Engineer: The target is a bacterial AraC family transcriptional regulator: MTPELKEIEPRKLVGSCITTTLSFDDTAALWKGFMSRHKEIVNRVDSGFYSMQVYPPGFKVEEFTRETEFERWAAVEVTSFDALPEGMQTKTLAGGLYAVFKHVGPVKKFVETSNYIYGTWLPQSDYRLDDRAHFERLGDKYYGPEHPESEEEIWLPIQLKPESNK

The starting minibinder is: MDEVIKMMKEAFEEALEMVEELEEKAKKDGDEDGLYIYLMLIGHISVIYSLLFIYLQRKKEEEEEKKKKKKK

Analyst: All structures and outcomes here are model predictions, not experimental measurements.

Engineer: What does Asp29Phe/Leu35Lys/Glu61Gln do to the binder?

Analyst: Predicted affinity is much lower. In the second helix, Lys35 leaves the target's Tyr142 for Pro145, and Gln61 reduces a salt bridge with target Arg128 to a hydrogen bond. Position 29 makes no steady contact either way. The first helix also loses contacts, so the cause is unclear.

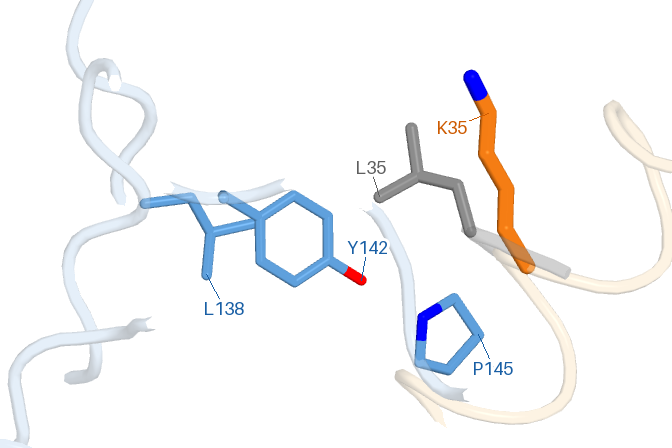
Leu35Lys near target Tyr142 and Pro145, with the old side chain gray, the new one orange and target residues blue. The close-ups each come from a single predicted structure, whose polar contacts are dashed; the text goes by what most predictions agree on, which may be fewer bonds.

Engineer: And Met8Arg/Tyr38Phe?

Analyst: This mutant is predicted to bind far more weakly. Phe38 keeps the tyrosine's neighbors but lacks the hydroxyl that bonds to target Glu152. Arg8 reaches the target's Gly119 backbone, while binder Met7 loses target Phe64 and Thr65. Either mutation could be responsible.

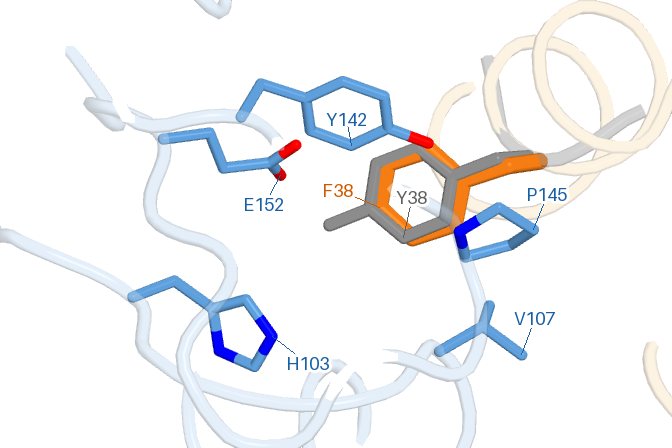
Tyr38Phe among target Val107, Tyr142, Pro145 and Glu152.

Engineer: How does Glu14Tyr/His44Leu fare?

Analyst: It is much less likely to bind, by the model. Tyr14 cannot keep the salt bridge to target Arg66, and Leu44 loses target Leu22, leaving a greasy side chain against the target's charged Asp25. The binder also shifts position.

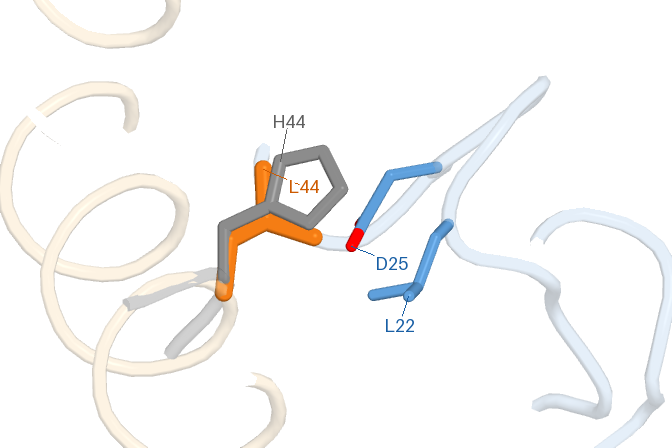
His44Leu beside target Leu22 and Asp25.

Engineer: What about Tyr38Trp/Leu39Phe?

Analyst: Predicted affinity is about unchanged, so the starting design remains the template. Trp38 still donates a hydrogen bond to target Glu152, and Phe39 meets target Trp31 and Leu138 as leucine does. Both sites seem to tolerate larger rings.

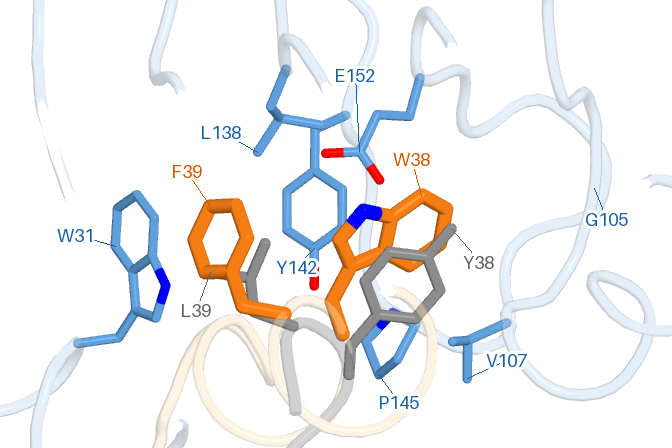
Tyr38Trp/Leu39Phe with target Trp31, Leu138, Tyr142 and Glu152.

Engineer: What happens with Ile42Pro/Glu61Asp?

Analyst: The mutant is predicted to bind more weakly. Asp61 preserves the salt bridge to target Arg128. Pro42 keeps target Phe110 but trades Glu136 for Val107. Proline is the likelier culprit, since mid-helix it removes a backbone hydrogen bond.

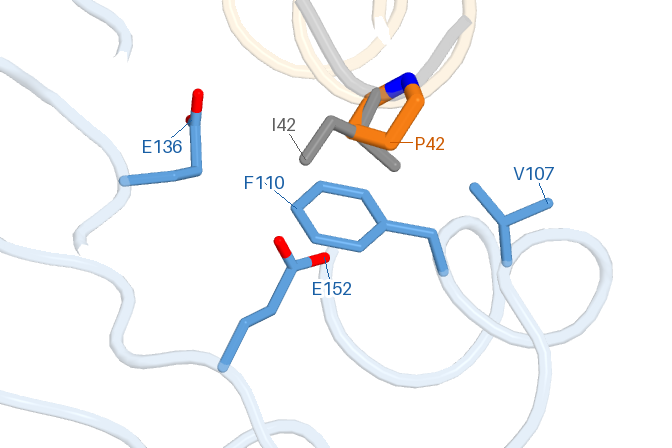
Ile42Pro near target Val107, Phe110 and Glu136.

Engineer: And Met40Tyr/Tyr49Asn?

Analyst: Predicted affinity is lower. Tyr40 stays against the target's Asp25 and Thr27 but loses Ala28. Asn49 keeps the tyrosine's hydrogen bond to target Asn115 and adds one to Ser114, so the bulky ring at 40 may be the poorer fit.

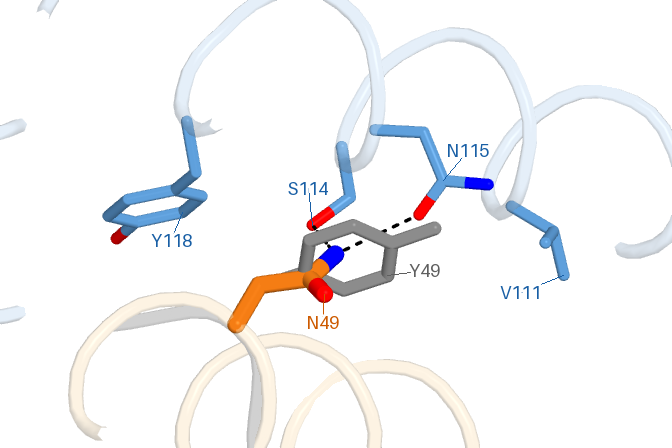
Tyr49Asn with target Ser114, Asn115 and Tyr118.

Engineer: What comes of Ile37Val/Ile45Asn/Phe53Asn?

Analyst: Binding is less likely, by the model. Position 37 has little contact to lose. Asn45 bonds to target Ser114 but places an amide against Phe110, and Asn53 loses target Leu122 and Pro123. These hydrophobic surfaces probably prefer nonpolar partners.

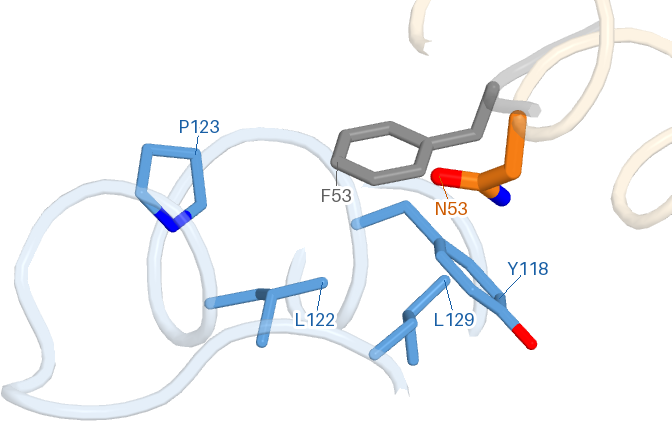
Phe53Asn facing target Tyr118, Leu122, Pro123 and Leu129.

Engineer: How about Met40Gln/His44Gln?

Analyst: This mutant is predicted to bind more tightly and becomes the template. Gln40 keeps methionine's neighbors, target Asp25, Thr27 and Ala28, and now hydrogen-bonds to their backbone. Gln44 adds a bond to Asp25 while retaining target Leu22. Neutral amides seem suited to this polar stretch.

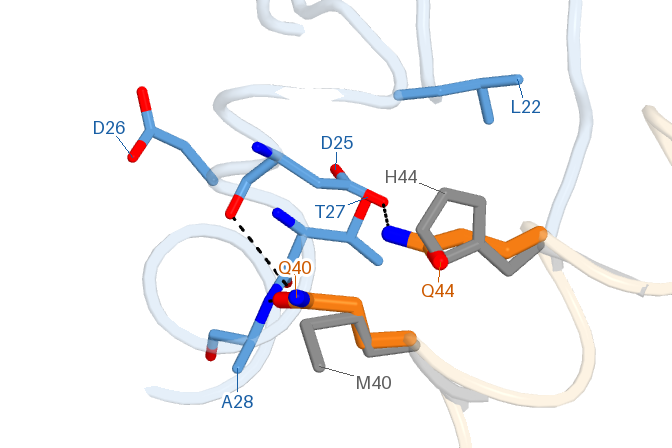
Met40Gln/His44Gln along target Leu22, Asp25, Thr27 and Ala28.

Engineer: What does Gly43Met/Arg58Asp do?

Analyst: Predicted affinity is far lower. Gly43 bonds to target Arg72 through its backbone, whereas Met43 presses a side chain against Arg72 and Phe70, perhaps crowding them. Asp58 gives up the salt bridge to target Glu62 and brings negative charge to that acidic region.

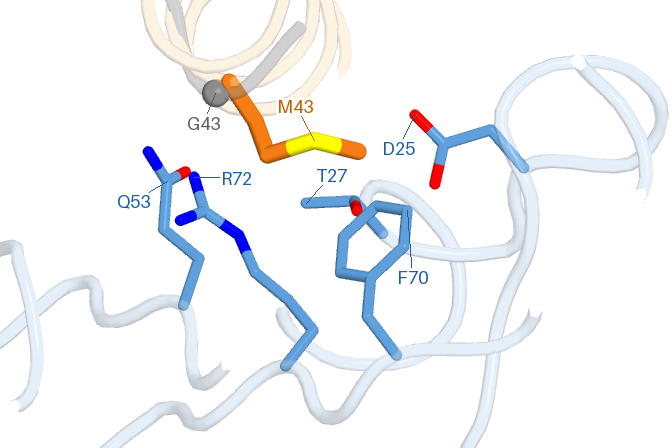
Gly43Met beside target Phe70 and Arg72.

Engineer: And Glu23Lys/Tyr36Phe?

Analyst: The model finds binding about equally likely, so the template stays. Phe36 covers the same target residues, Ala28, Trp31, Lys32 and Met35, suggesting the hydroxyl is dispensable. Lys23 turns a repulsion with target Glu146 into a salt bridge, without evident net benefit.

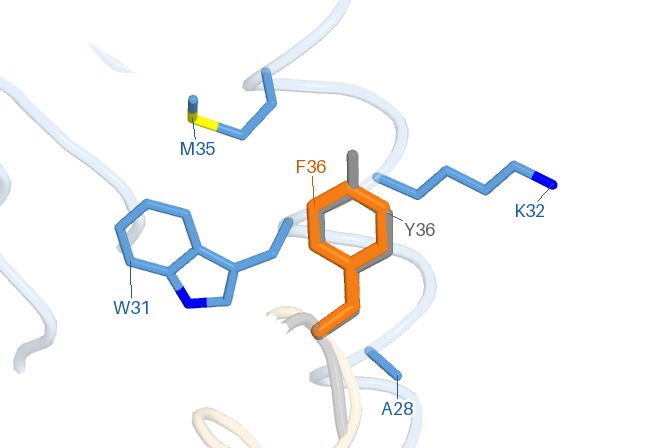
Tyr36Phe against target Ala28, Trp31, Lys32 and Met35.

Engineer: What about Asp33Glu/Ile45Met?

Analyst: Predicted affinity holds roughly level, and neither mutation is kept. The longer Glu33 forms a salt bridge with target Lys32, and Met45 extends from target Phe110 to Val111. Added contacts evidently need not improve a design.

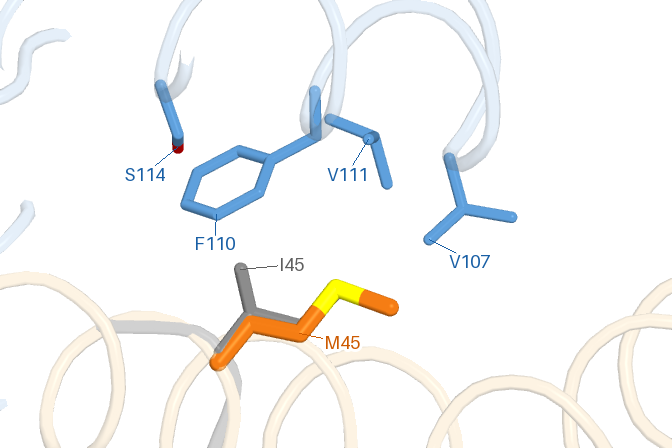
Ile45Met near target Phe110 and Val111.

Engineer: How does Tyr36Trp/Gln44Gly/Tyr49Phe turn out?

Analyst: It is far less likely to bind, by the model, which cannot place it reliably, so the new contacts are unknown. Chemically, Gly44 and Phe49 lack the groups that bond to target Asp25 and Asn115, glycine destabilizes helices, and Trp36 adds bulk.

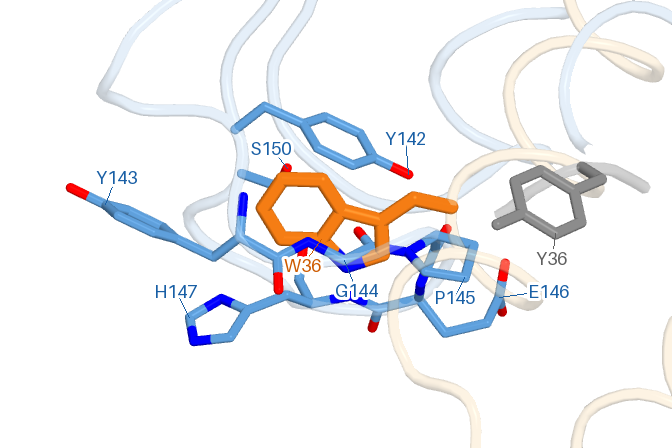
Tyr36Trp, with the mutant laid onto the template's pose and target Tyr142, Pro145 and Glu146 drawn.

Engineer: And Gln40Met/Gln44Glu?

Analyst: Weaker binding is predicted. Met40 forfeits the hydrogen bonds to the target backbone, and Glu44 replaces a bond to target Asp25 with nearby like charge. Both changes plausibly hurt.

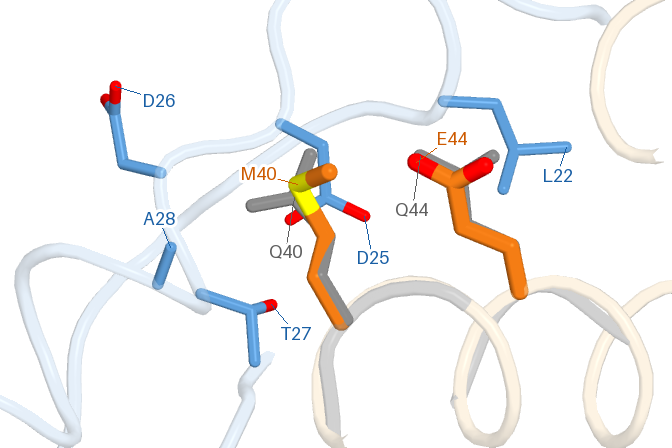
Gln40Met/Gln44Glu beside target Asp25, Thr27 and Ala28.

Engineer: What happens with Tyr49Asn/Ser50His/Arg58Tyr?

Analyst: Predicted affinity is higher, making this the template. His50 gains a hydrogen bond to target Tyr118 and reaches Leu129 and His134, probably filling space that serine leaves. Asn49 again bonds to target Ser114 and Asn115, and Tyr58 rests against target Glu62 without the salt bridge. Asn49 also appears in a losing mutant, so its own contribution is uncertain.

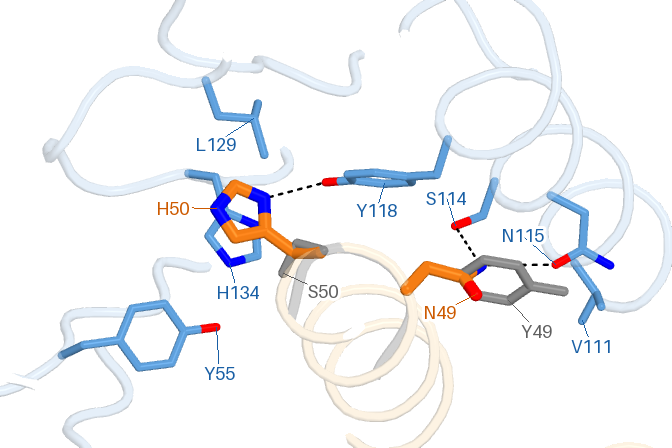
Ser50His/Tyr49Asn with target Ser114, Asn115, Tyr118, Leu129 and His134.

Engineer: What about Glu10Lys/Asp33Glu/Tyr55Trp?

Analyst: The mutant is less likely to bind, by the model. Lys10 loses a salt bridge to target Arg66, a plausible cause. Glu33 pairs with target Lys32, as in the earlier neutral mutant, and Trp55 meets the same target Val61 and Glu62 as tyrosine.

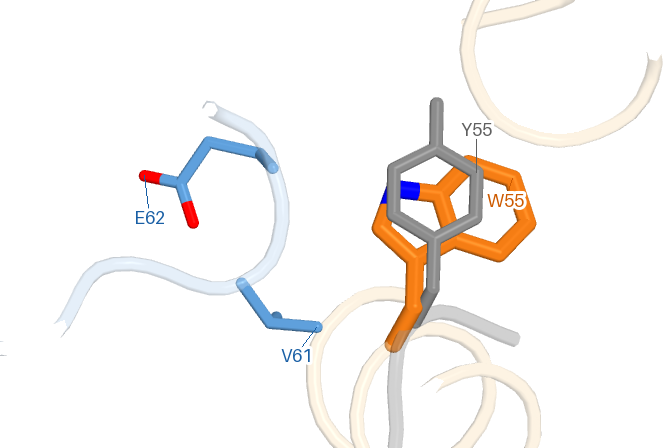
Tyr55Trp against target Val61 and Glu62.

Engineer: And Ile48Phe/Phe53Leu?

Analyst: Predicted affinity drops. Phe48 makes fuller contact with target Leu22, but Leu53 no longer reaches target Pro123. Both smaller replacements at 53 lose that contact, hinting that the patch needs a full ring, though neither comes alone.

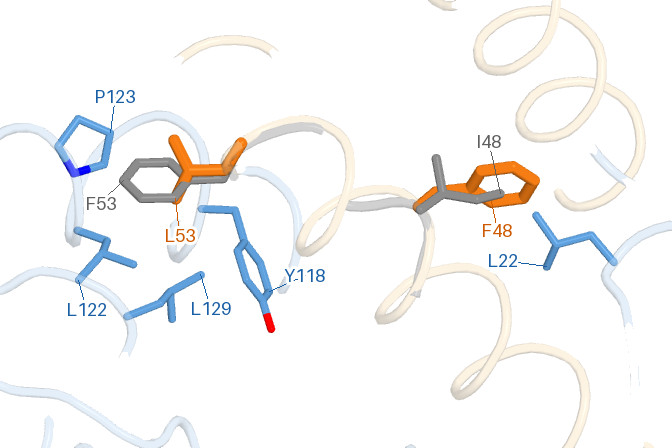
Phe53Leu/Ile48Phe with target Leu22, Tyr118, Leu122, Pro123 and Leu129.

Engineer: How does Leu22Phe/Leu35Pro fare?

Analyst: It is predicted to bind more tightly and becomes the template. The binder's Phe22, in the first helix, keeps target Val107 and Pro145 and extends to Glu146. Pro35 gives up target Tyr142 and only grazes Pro145, but it sits near its helix's start, where proline is usually tolerated. Broader coverage by the ring may explain the gain.

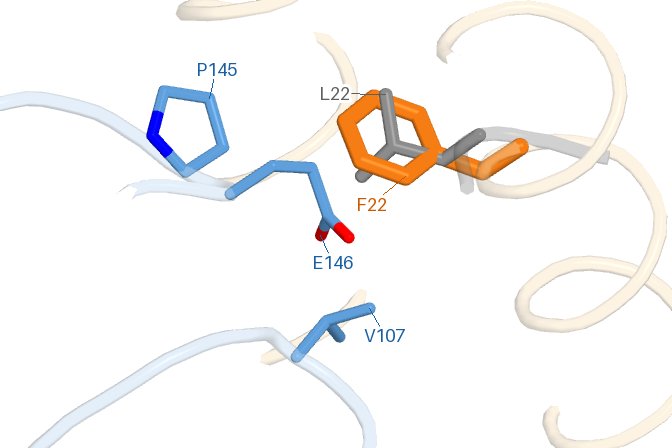
Leu22Phe against target Val107, Pro145 and Glu146.

Engineer: What does Asp33Asn/Gly34Ala do?

Analyst: Predicted affinity is essentially the same, so the template stands. Asn33 swaps a salt bridge with target Lys32 for a hydrogen bond, and Ala34, like glycine, only brushes target Pro145. These positions look permissive.

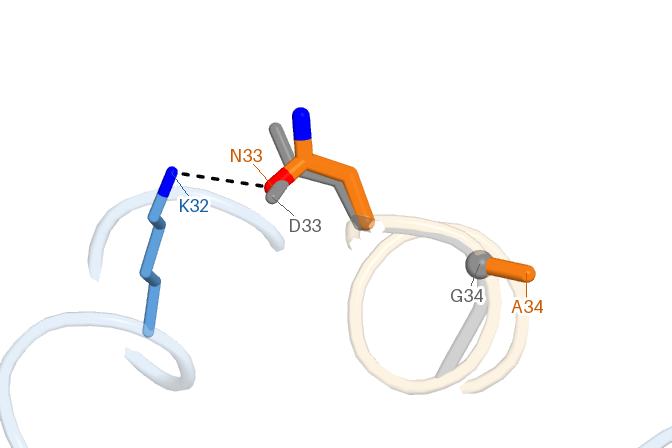
Asp33Asn/Gly34Ala near target Lys32.

Engineer: Which design is best overall?

Analyst: The one carrying Leu22Phe/Leu35Pro/Met40Gln/His44Gln/Tyr49Asn/Ser50His/Arg58Tyr. Its interface is confidently modelled, and its predicted affinity is far higher than the starting design's: MDEVIKMMKEAFEEALEMVEEFEEKAKKDGDEDGPYIYLQLIGQISVINHLLFIYLQYKKEEEEEKKKKKKK

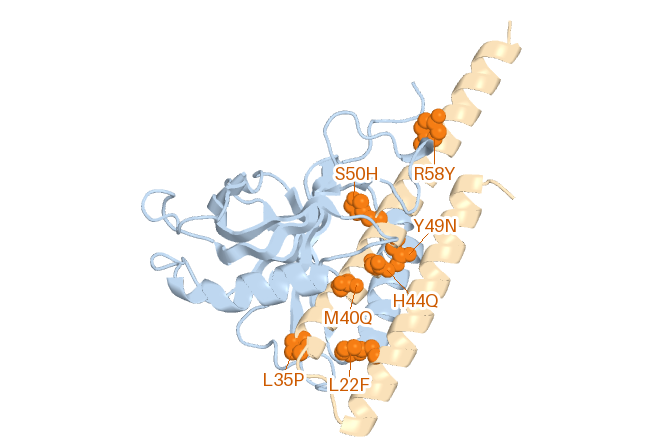
The final complex, with the target pale blue, the binder pale orange and the mutated side chains as orange spheres.

Engineer: So what does this target want from a binder?

Analyst: The second helix carries most of the interface. The predictions favor hydrophobic side chains at binder positions 39, 42, 45 and 51, and aromatic rings at 36, at 53 over target Leu122 and Pro123, and at 22 beside target Pro145. They also favor hydrogen bonding: a ring at 38 that donates to target Glu152, glutamines at 40 and 44 around target Asp25, a polar group at 49 for target Asn115, and histidine at 50 for target Tyr118. Acidic residues at 10 and 14 suit target Arg66.

They disfavor bulk at 43, proline at 42, smaller residues at 53, and leucine, glycine or glutamate at 44. Since the mutations come in groups, each of these preferences is an inference.